The target was a SnoaL-like domain-containing protein from bacteria.

Target sequence: MSTPNLDIARRFVQAVERGATAEALRPFFDPALSHHEYPNRLFPKGVKRDVQAMLESSEKGQKVLSSQRYEIRGAVASGDEVALEIDWTGTLSVPLGTLKPGDTLHAMIGQFFTFRDGRIVSLRNYDCYDPF

Starting minibinder sequence: MILNKEESDKEEKRLQKEYLRLKNKIMKGIKKEEFNKEDLKKFLELKKEGEEFLKETKDEDLKMLVRLIILGIDEAKKEFEEGIKEAKKKQ

All structures and binding effects described here were computed, and only experiments could confirm them.

The first step, Asp59Tyr in a binder loop, had a favorable effect on predicted binding. Asp59 had formed a salt bridge with target Lys60, whereas the tyrosine only grazed target Glu56. Lys60 instead paired with binder Glu12 and packed against binder Leu65, so the benefit may have come from rearrangement nearby. This variant became the baseline, the design on which further mutations were made.

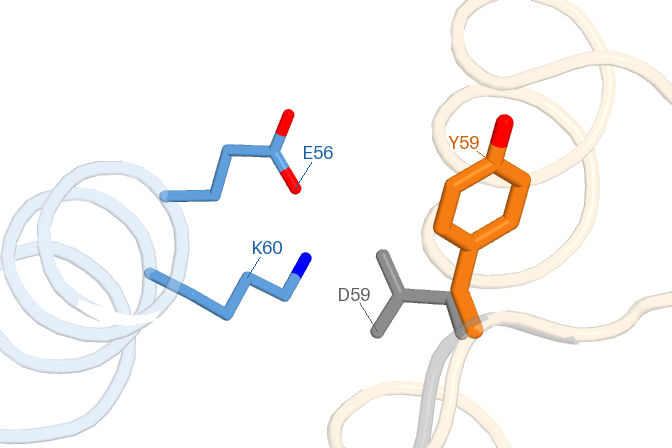
Asp59Tyr beside target Glu56 and Lys60, with the old side chain gray, the new one orange and target residues blue. Dashes in these pictures mark polar contacts in a single prediction; the text follows the consensus of the predictions, so the two can differ.

The next variant carried Gly72Asn, in binder helix 3, and was predicted to be strongly destabilizing for binding. Glycine had just brushed target Gly97. Asparagine packed against target Pro95 and hydrogen-bonded to the backbone of Pro95 and Gly97, but the binder shifted and its Glu12 lost the bridge to target Lys60. Making room for a side chain apparently cost more than the new bonds returned.

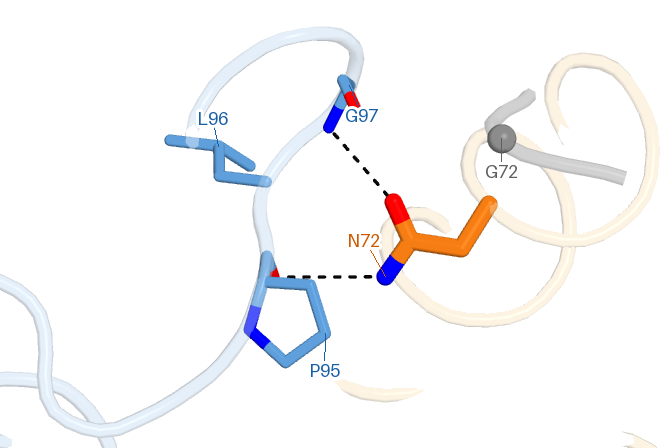
Gly72Asn with target Pro95, Leu96 and Gly97.

For Arg67Gln, also in helix 3, the binding prediction was a large loss. Arginine had hydrogen-bonded to the backbone of target Leu42, and with glutamine the binder could not be placed reliably. The smaller side chain may have lacked the reach to engage this target loop.

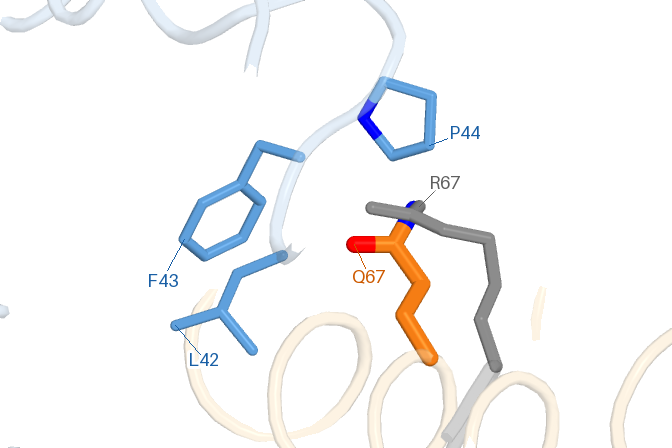
Arg67Gln with target Leu42, Phe43 and Pro44.

The computed effect of Met64Trp and Leu68His together was severely detrimental. From helix 3, Met64 had rested on target Leu42 and Phe43, and Leu68 on target Leu96 and Phe132. No dependable complex emerged. Added bulk or added polarity could have disrupted these nonpolar contacts, but this step did not distinguish the two.

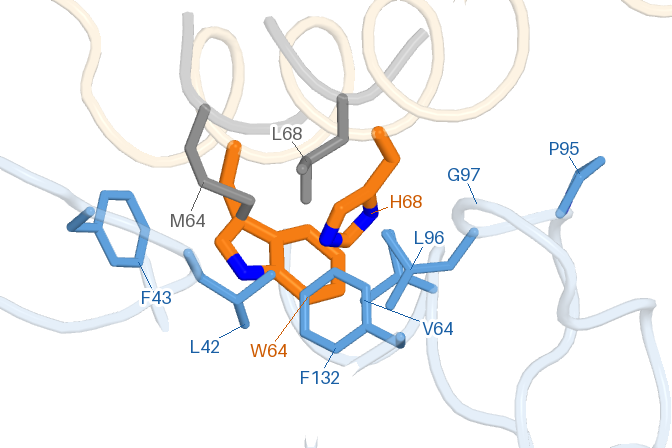
Met64Trp and Leu68His among target residues including Leu42, Phe43, Leu96 and Phe132.

A variant combining Leu62Asp and Arg67Trp in helix 3 was predicted to stabilize binding. Leu62 had merely leaned on target Lys60, while aspartate offered it an opposite charge and formed a salt bridge. Binder Asp9 also paired with that lysine. Where Arg67 had bonded to the target backbone, tryptophan laid its broad ring against target Pro44. Either mutation could have supplied the gain, and both entered the baseline.

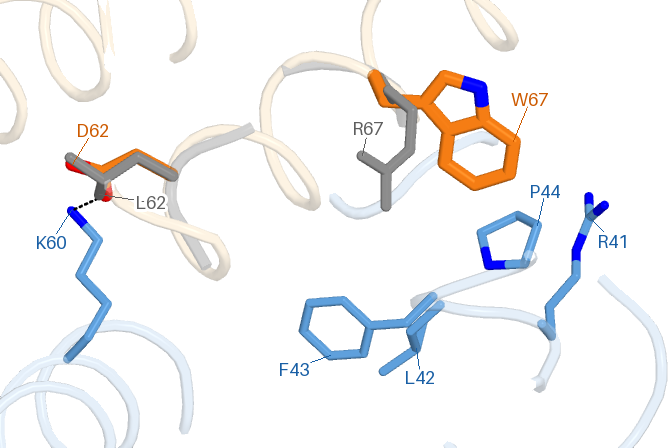
Leu62Asp and Arg67Trp with target Lys60 and the stretch from Arg41 to Pro44.

The prediction for Met64Phe was a large loss of binding. Methionine had fitted against target Leu42 and Phe43, but the phenylalanine variant had no convincing bound arrangement. Since both side chains are nonpolar, the site probably required a shape that flexible methionine could adopt and a rigid ring could not.

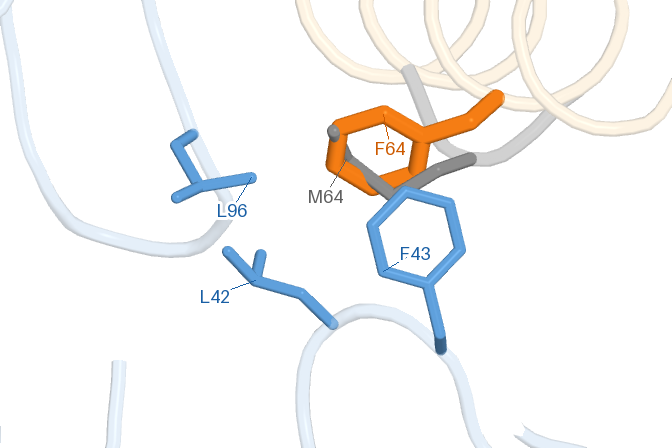
Met64Phe with target Leu42, Phe43 and Leu96.

The joint effect of Leu20Met and Leu71Trp on modelled binding was favorable. In helix 1, Met20 kept the leucine's contact with target Pro101 and also reached Pro95. In helix 3, Leu71 had scarcely met target Arg41, whereas the larger tryptophan lay against target Gly97 and Thr98. Both mutations extended packing along the same target loop, and both were carried forward.

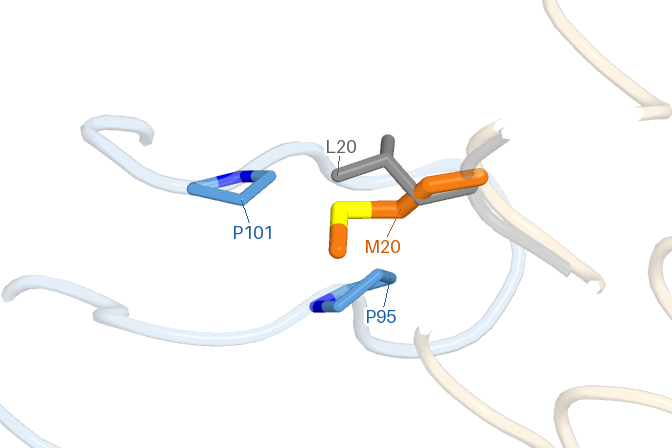
Leu20Met with target Pro95 and Pro101.

The next step paired Glu12Arg in helix 1 with Leu65Tyr in helix 3 and was predicted to destabilize binding. Arginine replaced the salt bridge to target Lys60 with a close approach of positive charges. Tyr65 retained the leucine's contact with target Val64 and added Leu96. Repulsion was a plausible cause, although a cost from the bulkier tyrosine could not be excluded.

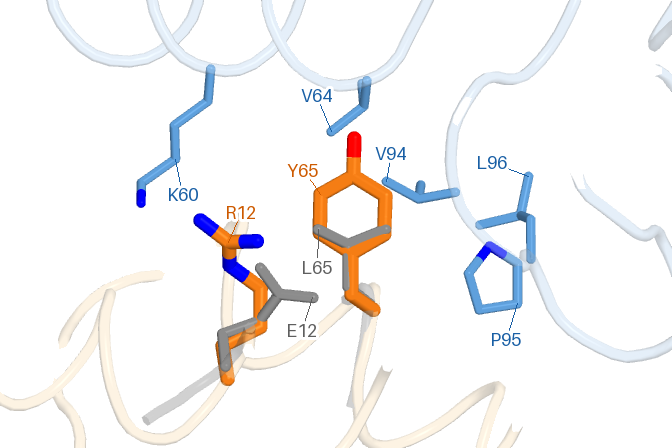
Glu12Arg and Leu65Tyr with target residues including Lys60, Val64 and Leu96.

For the reversal Met20Leu, the binding prediction was essentially no change. This time leucine reached both target Pro95 and Pro101, just as methionine did. That equivalence pointed to Leu71Trp as the main source of the gain when positions 20 and 71 changed together. The baseline kept Met20.

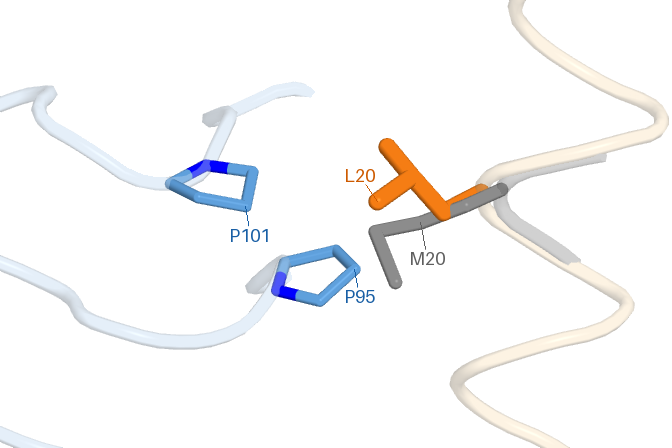
Met20Leu with target Pro95 and Pro101.

The effect of Glu12Tyr on predicted binding was neutral. The salt bridge to target Lys60 gave way to glancing contact with Lys60 and Val94. Elsewhere, binder Leu65 packed against that lysine and binder Lys23 hydrogen-bonded to the backbone of target Thr98, perhaps compensating. The bridge therefore seemed dispensable, though Glu12 stayed in the baseline.

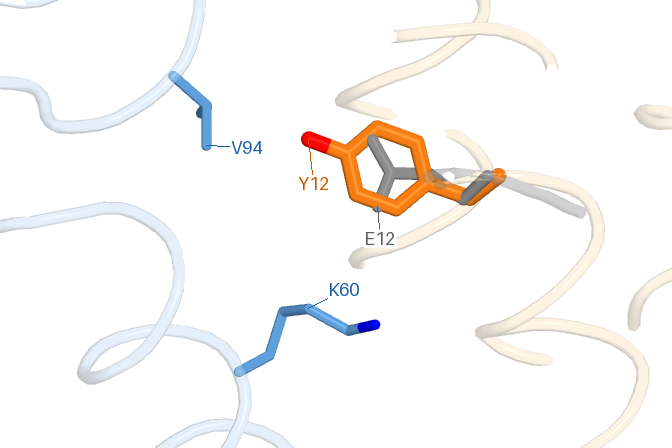
Glu12Tyr with target Lys60 and Val94.

A variant with Glu12Ile and Met20Arg was computed to be strongly destabilizing for binding, and its position on the target was uncertain. It removed an acidic partner of target Lys60 and put a charge where methionine had met target Pro95 and Pro101. Because Glu12 had already proved replaceable, arginine was the likelier cause, but neither mutation was tested alone.

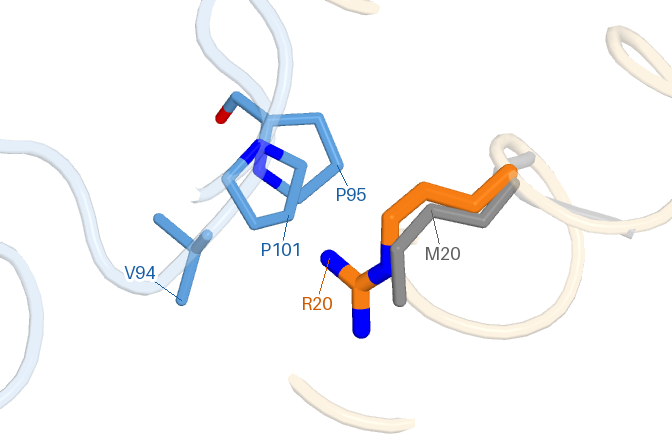
Met20Arg, with the variant laid onto the earlier design's pose, beside target Val94, Pro95 and Pro101.

Glu60Arg, at the start of helix 3, brought a large predicted loss of binding and left no trustworthy complex. Glutamate had simply packed against target Val47, which did not explain so severe a result. A positive charge may have been unwelcome on a target surface that also carried Arg49.

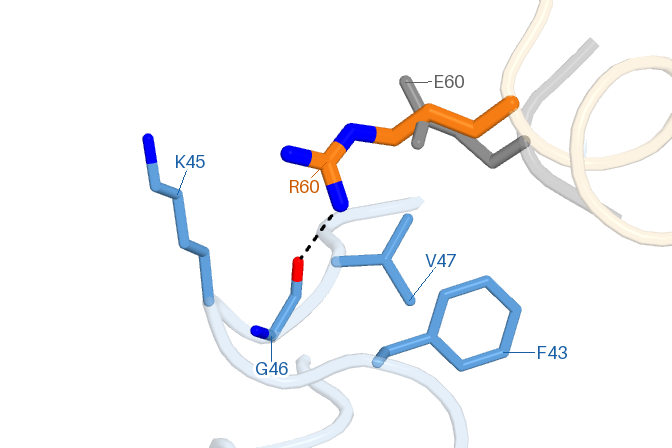
Glu60Arg with target Phe43, Lys45, Gly46 and Val47.

The combined effect of Tyr59Asp and Trp71Gly on computed binding was detrimental. Tyr59 had only skimmed target Glu56, and the restored aspartate found no lasting partner. Glycine gave up the tryptophan's packing against target Gly97 and Thr98, and binder Leu68 also parted from Gly97. The result was consistent with a useful role for Trp71, although the step also undid an earlier gain at position 59.

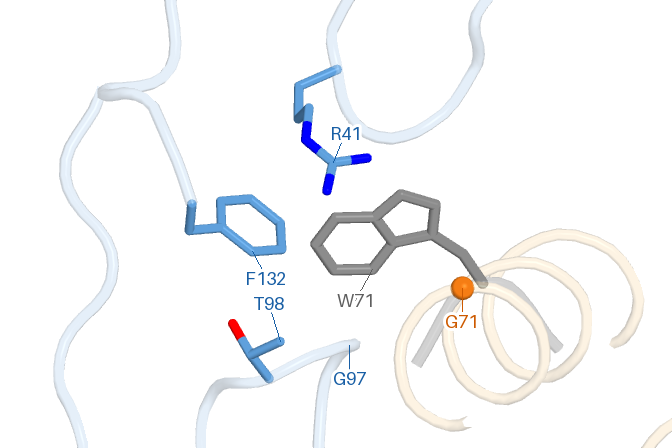
Trp71Gly with target Arg41, Gly97, Thr98 and Phe132.

Leu68His on its own was predicted to destabilize binding. Leucine had sat against target Leu96 and Gly97. Histidine touched target Arg41, Leu42, Leu96 and Phe132, and hydrogen-bonded to the Arg41 side chain and the backbone of Arg41 and Leu42. However, binder Trp67 lost a hydrogen bond it had by then formed to the Leu42 backbone. The new bonds probably did not repay that loss and the cost of burying a polar ring. The decline was milder than when Met64Trp accompanied it, suggesting that the tryptophan had added harm, although the baselines differed.

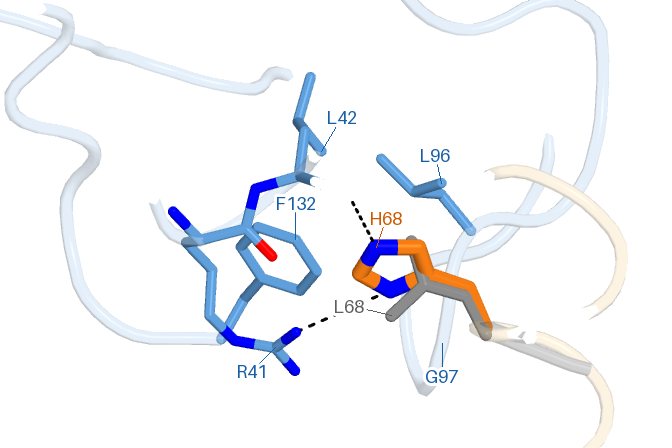
Leu68His with target Arg41, Leu42, Leu96, Gly97 and Phe132.

For Lys5Tyr with Asp9Gln, both in helix 1, predicted binding was about the same. Tyrosine preserved the lysine's packing against target Glu56 and added a hydrogen bond to target Glu59. Glutamine surrendered the aspartate's salt bridge, making only faint contact with target Lys60 and Lys63. The effects may have cancelled or each been small, and neither mutation was kept.

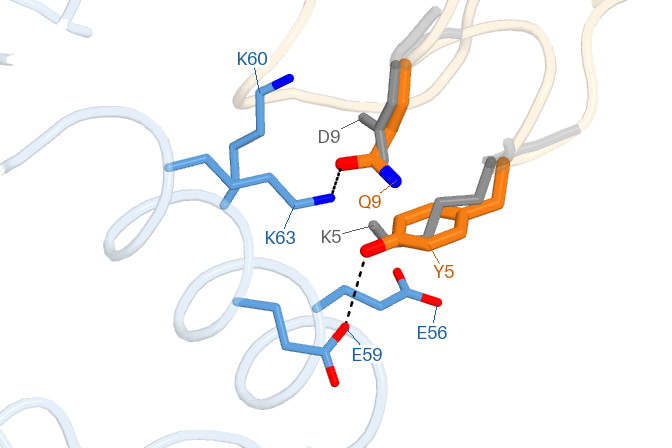
Lys5Tyr and Asp9Gln with target Glu56, Glu59, Lys60 and Lys63.

The effect of Asp61Gln with Met64Ile, both in helix 3, on modelled binding was severely detrimental, with no reliable placement of the binder. Asp61 had formed a salt bridge with target Arg49, hydrogen-bonded to Ser57 and packed against Ser57 and Lys60. Glutamine lacked its charge, and branched isoleucine may have fitted target Leu42 and Phe43 less well than methionine. Their contributions could not be separated.

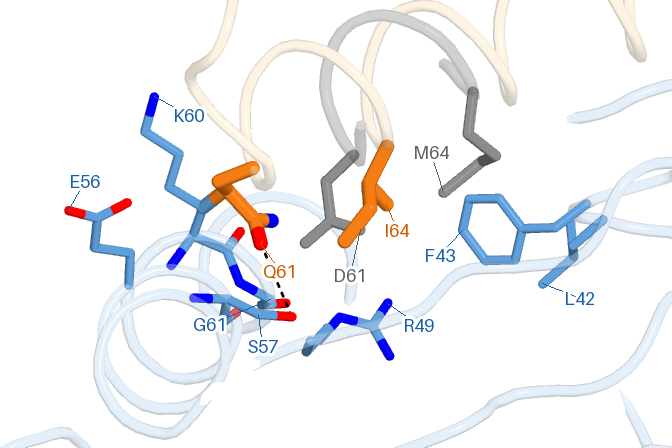
Asp61Gln and Met64Ile with target residues including Leu42, Phe43, Arg49, Ser57 and Lys60.

The best design overall carried Leu20Met, Asp59Tyr, Leu62Asp, Arg67Trp and Leu71Trp. It was predicted to bind far better than the starting design, and its interface was modelled with confidence.

Final sequence: MILNKEESDKEEKRLQKEYMRLKNKIMKGIKKEEFNKEDLKKFLELKKEGEEFLKETKYEDDKMLVWLIIWGIDEAKKEFEEGIKEAKKKQ

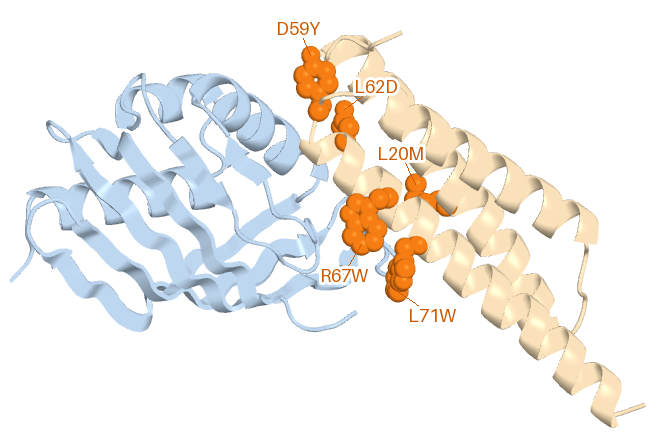
The whole final complex, with the target pale blue, the binder pale orange and side chains that differ from the start as orange spheres.

The predictions favored a binder whose helix 3 presented well-fitted nonpolar side chains: Met64 against target Leu42 and Phe43, Leu65 against Val64, and Leu68 against Leu96 and Gly97. Large aromatic rings suited the neighboring binder positions, with Trp67 covering target Arg41, Leu42 and Pro44, and Trp71 covering Gly97 and Thr98. From helix 1, Gln16, Tyr19 and Met20 gathered around target Pro95, and leucine served equally well at position 20.

The favored design also met the target's positive charges with acids. Binder Asp61 paired with target Arg49, while binder Asp9, Glu12 and Asp62 surrounded target Lys60, although Asp9 and Glu12 each appeared replaceable. At binder position 59, tyrosine was preferred to aspartate despite little direct contact.

In the binder, the predictions argued against an aromatic ring at position 64, histidine at 68, glutamine at 67, arginine at 60 and asparagine in place of Gly72. Paired mutations cast less certain doubt on arginine at 12 or 20 and on removing the charge at 61. At positions 68 and 72, a compatible fit appeared to matter more to predicted binding than additional hydrogen bonds.